# Varying a nanobody against an HTH gntR-type domain-containing protein

The target is an HTH gntR-type domain-containing protein from Actinomycetes.

Target sequence: MEWDPLRSRWEQVHEVITARIRAGTYPPGQRIPSLLDIQAEFGIANVTARKVLVKLREDGLVVSPPGMGTFVVRELPPETD

Starting nanobody, numbered sequentially along the chain: EVQLVESGGGLVQPGGSLTLSCAASGSTFSSLWMAWYRQAPGKKRELVAEIFNDGRTDYMDSVKGRFTISRDNAKNSVYLQMNSLRAEDTAVYYCAALEFESPYYATAHWGQGTLVTVSS

Backbone model:
Amino acid sequence: MEWDPLRSRWEQVHEVITARIRAGTYPPGQRIPSLLDIQAEFGIANVTARKVLVKLREDGLVVSPPGMGTFVVRELPPETD
Amino acid sequence: EVQLVESGGGLVQPGGSLTLSCAASGSTFSSLWMAWYRQAPGKKRELVAEIFNDGRTDYMDSVKGRFTISRDNAKNSVYLQMNSLRAEDTAVYYCAALEFESPYYATAHWGQGTLVTVSS
């Protein structure tokens, strides 16, 4: 991944993962890569990867049951903004 | 309500095999995501194998080629066939399920675990 130095890394990773969810690369109801997998793929710190997951949950794109990981919701919210 | 009951754990020699079973009960069971996790002494619980609603499977790298997850929808059961067992596979194995109560909310369900010990 080629970084834009004018934007935070967590925002750029969030955009990539959001695009994957909306394209069906991570289908509705399915598990997305773990926190550790996100860190490894993008070469980012734990705190940065956690911000991405927090934003995905705030967007209503995923649910994160304790101890099980993070899953795409069964119906994606409409794109906004 | 979904309830999960594991069975099949025990003591086995290295190179041996075991089959773990997980029976699920509850009213609307048929499209759960299901998985096996394990927790070795002093280690964090880790995902071993998962089976998606559409029947796709995935495995942690260290068990690929040795473990097989499968599902019997008629019996509402998930199985873990474990072959070529090694000492590092010693752990309590947990059955897990995710039930979507709405498109936006899911409930996690866990079994109580079954112990697998791989020892000479």

All structures and outcomes here are computed predictions about the binding interface, not measurements.

## Candidate 1: S31G

Think of S31G as a neutral change for predicted binding. The binder's Ser31, in CDR1, only grazes target Arg74, and glycine makes no lasting contact, so the serine side chain probably contributes little. The starting design remains the template, the best design so far, on which each candidate is built.

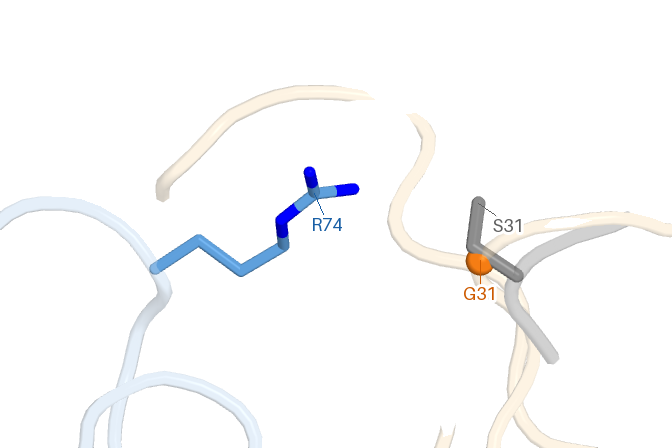
S31G beside target Arg74, with the old side chain gray, the new residue orange and the target blue. Here and below, any dashes link polar atoms that lie close in one sampled model; the description keeps to bonds found in a majority of the models.

## Candidate 2: F52Y, R56S and A108L

In the F52Y, R56S and A108L variant, predicted binding is far weaker than in the template. Beforehand, the binder's Phe52 rests on target Gln30, its Arg56 brushes Pro27 and Gln30, and its Ala108 sits against Met68. The variant cannot be placed reliably on the target, and no single change can be blamed.

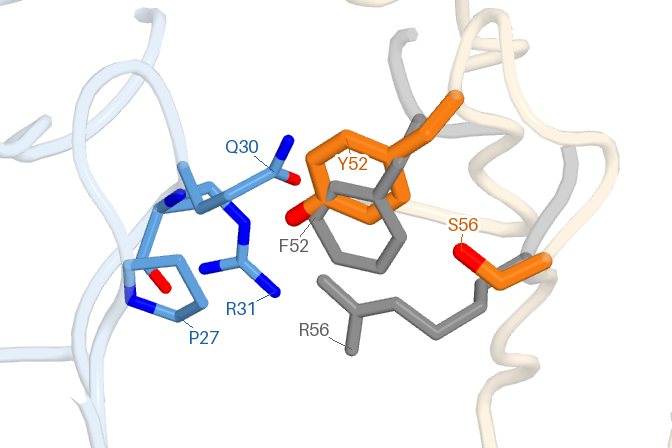
F52Y and R56S near target Pro27, Gln30 and Arg31, overlaid on the template's pose.

## Candidate 3: F100V and Y104M

Predicted affinity for the F100V and Y104M variant drops sharply. In the template's CDR3, Phe100 covers target Gly29, Val63, Val73 and Arg74, while Tyr104 lies against target Glu75. No dependable complex emerges. Valine may be too short to span the phenylalanine's patch, though Y104M could also contribute.

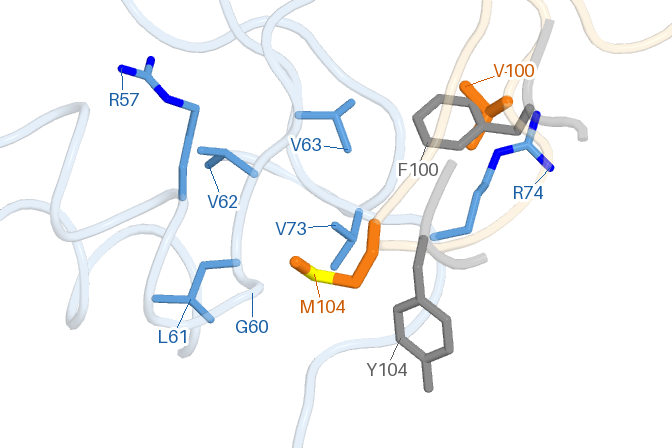
F100V and Y104M overlaid on the template's pose, near target residues including Val63, Val73 and Arg74.

## Candidate 4: R56Q, A96M and P103N

Think of R56Q, A96M and P103N together as a large downgrade to predicted binding. The binder's Arg56 and Ala96 touch the target only lightly, but its Pro103 nestles against target Arg74 and Glu75 and forms a backbone-to-backbone hydrogen bond with Arg74. The variant's placement is uncertain. Proline's rigid ring may hold CDR3 in shape, but its effect is not isolated here.

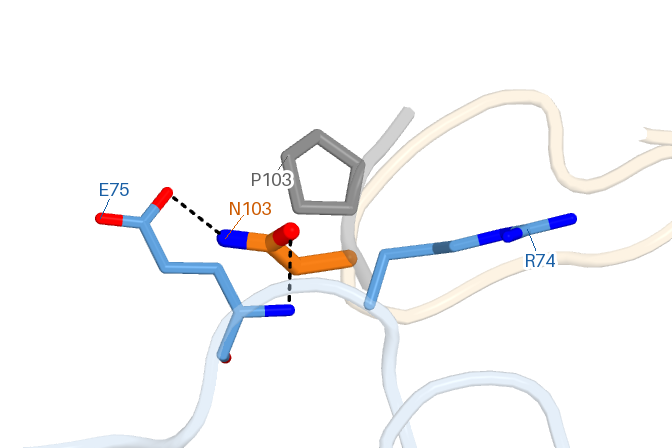
P103N beside target Arg74 and Glu75.

## Candidate 5: S31D and Y105R

With S31D and Y105R, modelled binding is stronger than in the template. The binder's Asp31 grazes target Arg74 just as serine does, and position 105 in CDR3 has no stable contact before or after, so contacts do not explain the gain. Attraction between the aspartate and the target arginine is one possibility. Both changes enter the template.

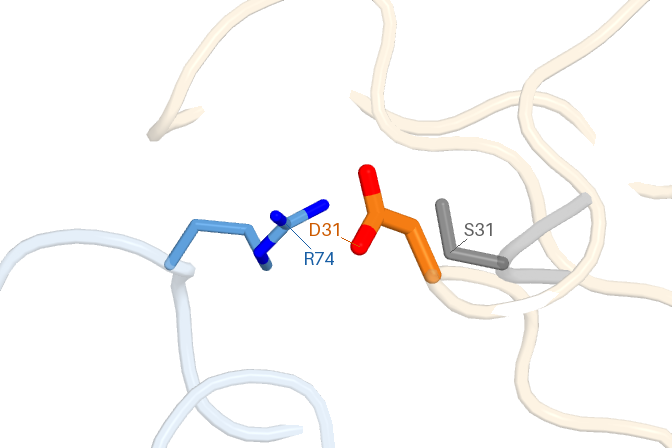
S31D beside target Arg74.

## Candidate 6: P103W

Predicted affinity for the P103W variant falls steeply. With the binder's proline gone from beside target Arg74 and Glu75, no convincing binding arrangement remains. This lone change suggests that a bulky aromatic side chain cannot replace proline's compact shape or its restraint on the backbone.

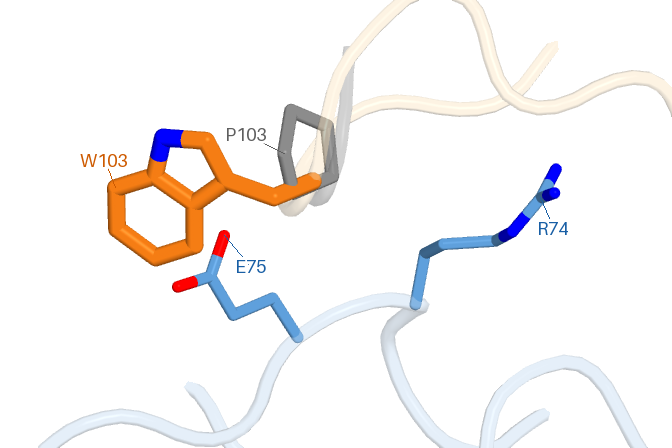
P103W beside target Arg74 and Glu75.

## Candidate 7: E50W and P103D

Think of E50W with P103D as a major downgrade to expected binding. The binder's Glu50, in CDR2, forms a salt bridge with target Arg31 that tryptophan cannot make. P103D removes the proline and could put a negative charge near target Glu75. Either may explain why the variant has no reliable fit.

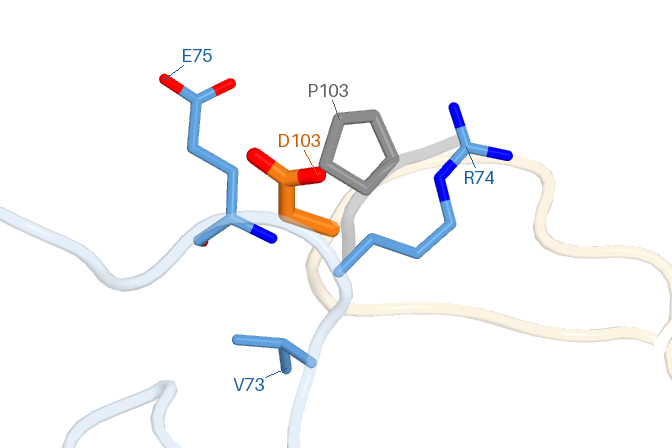
P103D near target Val73, Arg74 and Glu75.

## Candidate 8: W33Y

In the W33Y variant, the predicted hold on the target is stronger than in the template. Like tryptophan, tyrosine at this CDR1 position lies against target Met68 and Phe71, and it adds a hydrogen bond to target Arg31. A ring tipped with a hydroxyl seems well suited to a hydrophobic patch with a polar edge.

Elsewhere, the binder's Asp31 gains a backbone hydrogen bond with target Arg74, while its Tyr37 loses a hydrogen bond to the Met68 backbone and its Phe100 loses contact with Gly29. W33Y is carried forward.

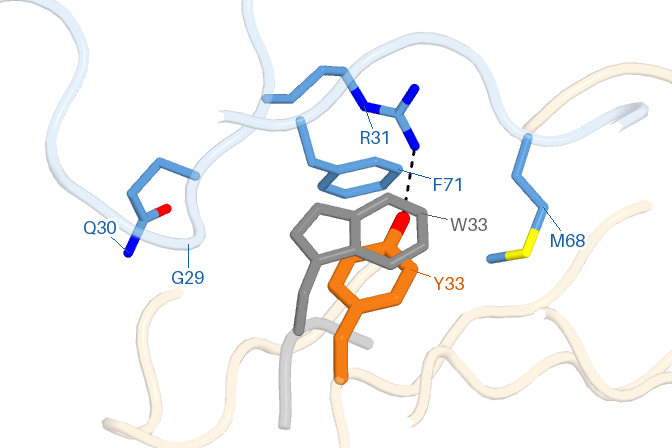
W33Y among target Gly29, Gln30, Arg31, Met68 and Phe71.

## Candidate 9: E50D and A108M

Predicted affinity for the E50D and A108M variant goes far down, and the complex cannot be modelled with confidence. Aspartate keeps the charge of binder Glu50 but may be too short to reach target Arg31. Methionine, meanwhile, may crowd the spot where binder Ala108 meets target Met68.

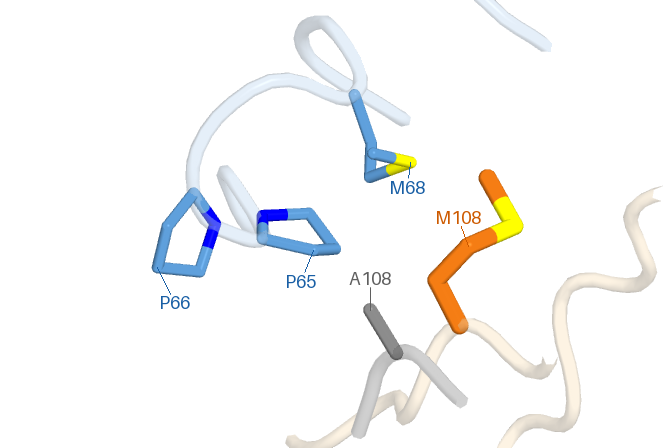
A108M near target Pro65, Pro66 and Met68.

## Candidate 10: F52M and P103R

Think of F52M with P103R as a severe downgrade to computed binding. The template's Phe52 contacts target Gln30 and Phe71, whereas methionine keeps only Gln30. The binder's Arg103 merely skims the target from Val73 to Pro78, without proline's backbone hydrogen bond.

The binder's Phe100 also trades target Val63 for Gly29, and its Tyr104 leaves Glu75. CDR3 appears to sit less well, despite a new hydrogen bond from framework Tyr37 to target Arg31.

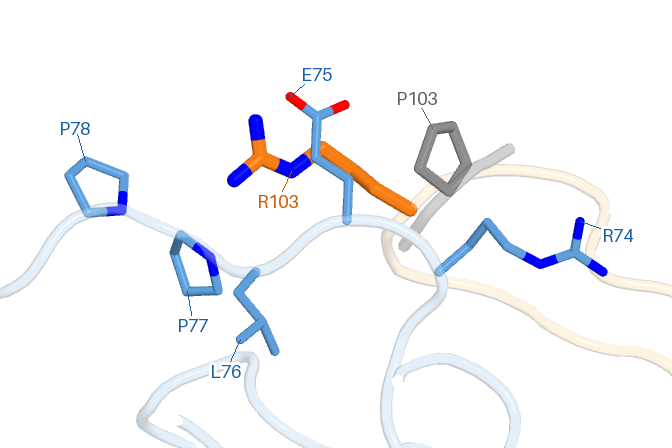
P103R alongside target Arg74, Glu75, Leu76, Pro77 and Pro78.

## Candidate 11: E50R and Y104E

With E50R and Y104E, expected binding is much weaker than in the template. There, binder Glu50 pairs with target Arg31, and binder Tyr104 both touches and hydrogen-bonds to target Glu75. Each change would bring like charges together, so repulsion is plausible, although there is no trustworthy complex to confirm it.

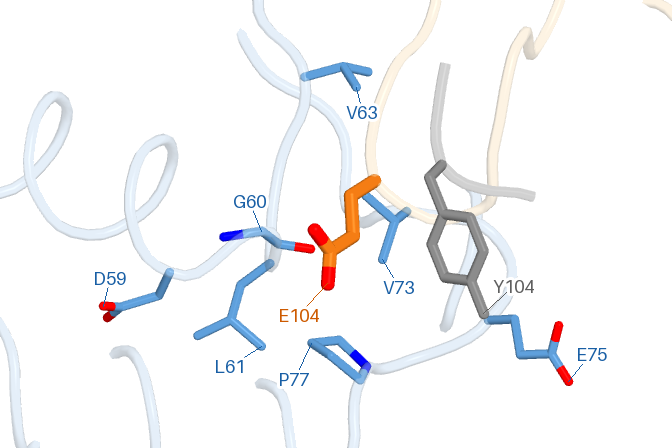
Y104E overlaid on the template's pose, near target residues including Asp59, Val63, Val73 and Glu75.

## Candidate 12: A108F

Predicted affinity for the A108F variant plunges. The binder's Ala108, late in CDR3, fits its methyl group against target Met68, and with phenylalanine no clear placement is found. The likely reason is lack of room: a hydrophobic neighbour does not always welcome a larger hydrophobic side chain.

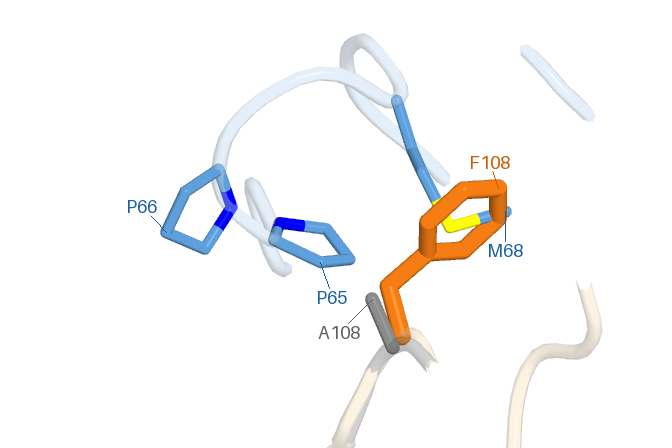
A108F near target Pro65, Pro66 and Met68, overlaid on the template's pose.

## Candidate 13: D31E, A96Y and L98V

Think of D31E, A96Y and L98V as a large combined downgrade to predicted binding. In the template, Asp31 has a backbone hydrogen bond with target Arg74, Ala96 brushes target Met68, and Leu98 fits against target Pro65, Met68 and Phe71. The new contacts cannot be read reliably. Valine may underfill the leucine's site, or tyrosine may overfill the alanine's, and D31E cannot be ruled out.

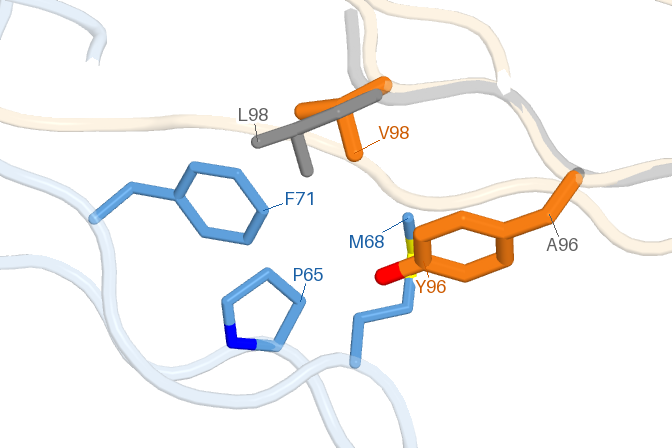
L98V and A96Y near target Pro65, Met68 and Phe71, overlaid on the template's pose.

## Candidate 14: D54H

In the D54H variant, modelled binding is about as strong as in the template. The binder's Asp54, in CDR2, has only a glancing contact with target Gln30. Histidine makes no consistent contact, while binder Arg56 settles against Gln30. Position 54 seems peripheral, and the change is not kept.

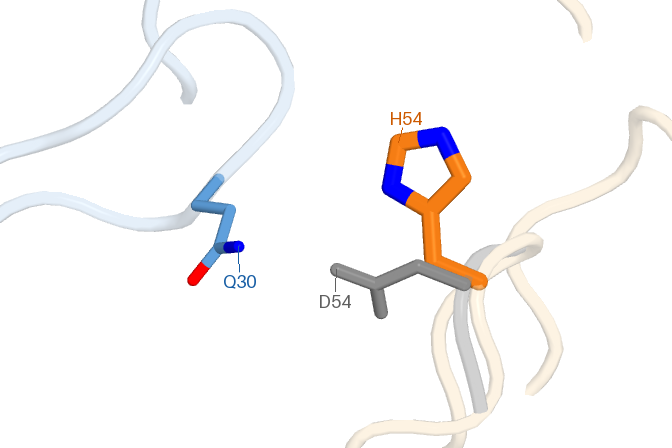
D54H near target Gln30.

## Candidate 15: F52Y, F100W and Y104S

Predicted affinity for the F52Y, F100W and Y104S variant goes up. The binder's Tyr52 stays on target Gln30, gives up Phe71 and adds a hydrogen bond to the backbone of target Arg31. Where the template's Phe100 lies on target Val63 and Arg74, the broader tryptophan also reaches Gly29, Phe71 and Val73. The binder's Ser104 loses tyrosine's contacts with target Glu75 and only grazes Val63 and Val73.

In addition, binder Asp31 gains a salt bridge with target Arg74, and binder Tyr37 a hydrogen bond to target Arg31. Wider packing and new polar bonds plausibly outweigh the losses, but no one change can take the credit. All three join the template.

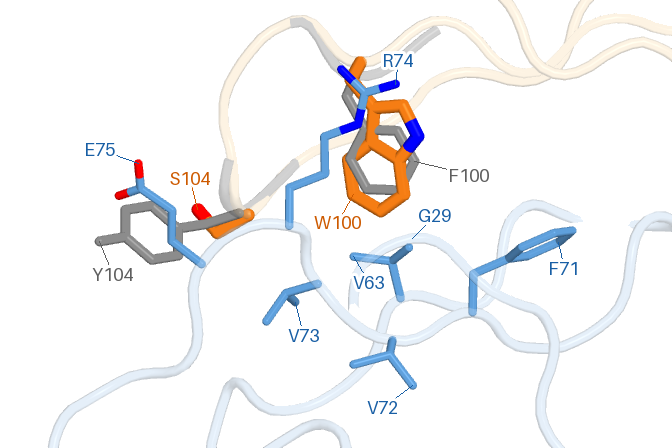
F100W and Y104S with target Gly29, Val63 and Phe71 through Glu75.

## Candidate 16: W100D

Think of W100D as a steep downgrade to predicted binding. The binder's Trp100 spans a largely nonpolar target patch around Val63, Phe71 and Val73, and the aspartate variant finds no dependable fit. A small, charged side chain probably covers too little of this surface and is costly to bury.

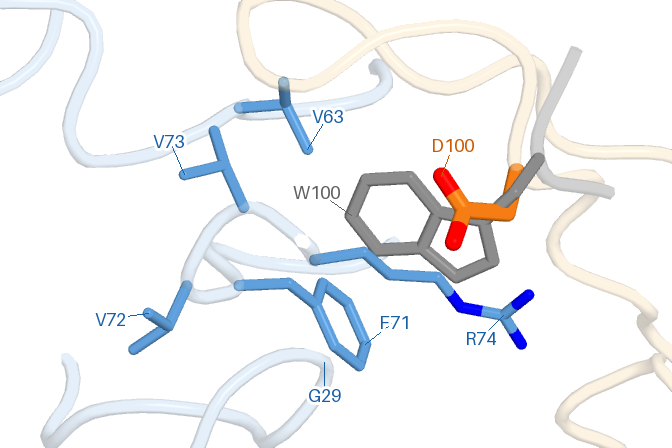
W100D overlaid on the template's pose, with target Gly29, Val63 and Phe71 through Arg74.

## Candidate 17: R56L and W100Q

With R56L and W100Q, computed binding is far weaker than in the template. The binder's Arg56 hydrogen-bonds to target Gln30, which leucine only brushes. Glutamine retains just target Arg74 from the tryptophan's patch.

Although binder Ala106 gains contact with target Val63, target Arg74 loses its salt bridge with binder Asp31 and its packing with binder Pro103. This fits a need for a broad ring at position 100, though R56L may share the blame.

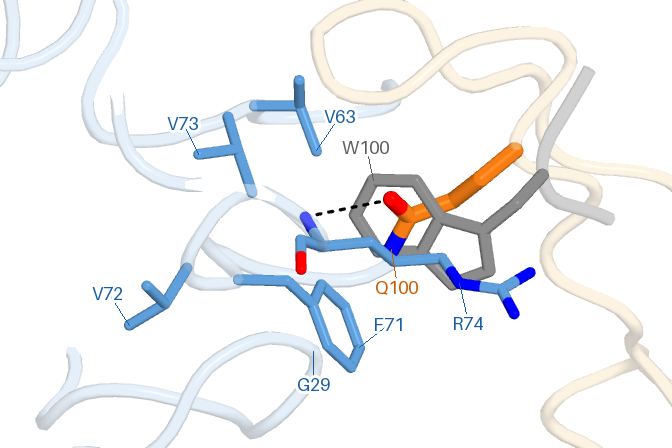
W100Q with target Gly29, Val63 and Phe71 through Arg74.

## Candidate 18: A96Q, L98Y and A108D

Predicted affinity for the A96Q, L98Y and A108D variant falls a long way. All three template residues press against target Met68, with Leu98 also reaching target Pro65 and Phe71. The variant yields no credible complex. Larger, more polar side chains probably suit this snug hydrophobic region poorly, and the template stands.

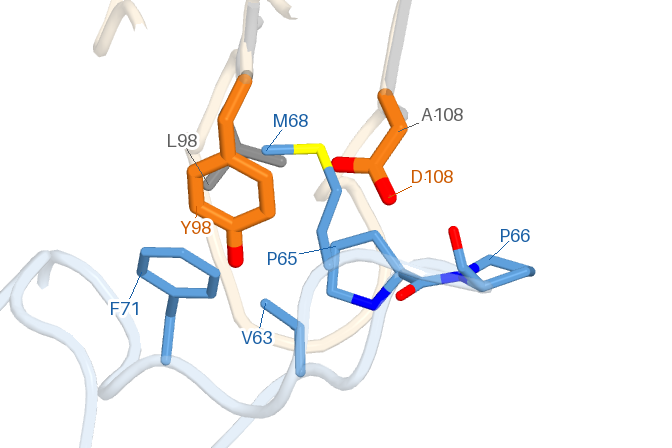
L98Y and A108D overlaid on the template's pose, near target Val63, Pro65, Pro66, Met68 and Phe71.

## The final design and what the target wants

The best design is candidate 15, which carries S31D, W33Y, F52Y, F100W, Y104S and Y105R. Its interface is modelled with confidence, and its predicted binding is far better than that of the starting design.

Final sequence: EVQLVESGGGLVQPGGSLTLSCAASGSTFSDLYMAWYRQAPGKKRELVAEIYNDGRTDYMDSVKGRFTISRDNAKNSVYLQMNSLRAEDTAVYYCAALEWESPSRATAHWGQGTLVTVSS

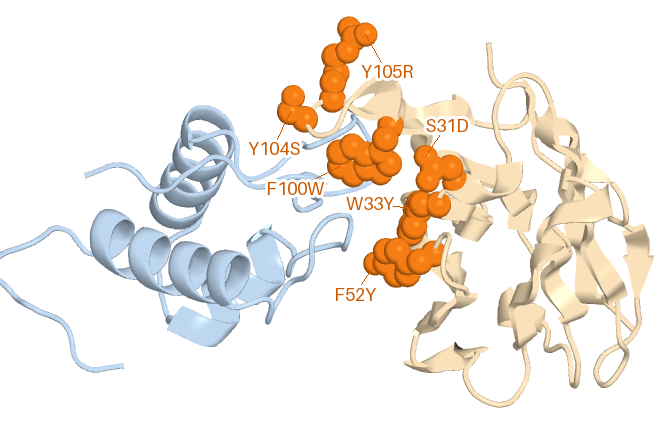
The whole final complex, with the target pale blue, the binder pale orange and side chains that differ from the start as orange spheres.

The predictions favor a binder whose CDR3 covers the nonpolar parts of the target's loops. Binder position 100 calls for a broad aromatic side chain over target Val63, Phe71 and Val73, and position 103 for proline beside target Arg74. Around target Met68, they favor keeping the binder's Leu98 and its small Ala96 and Ala108, with framework Trp110 completing the cluster. Within that cluster, only position 108 is tested alone.

Polar contacts border this packing. Target Arg31 takes a salt bridge from binder Glu50 and hydrogen bonds from binder Tyr33, Tyr37 and Tyr52, with the clearest evidence for tyrosine at 33. The binder's Asp31 pairs with target Arg74, and its Arg56 with target Gln30.

The predictions most directly disfavor a small charged residue at binder position 100 and a bulky ring at 103 or 108. Every variant that replaces the binder's Glu50, Ala96, Leu98 or Pro103 fares far worse, mostly in combination with other changes, so these residues are best preserved.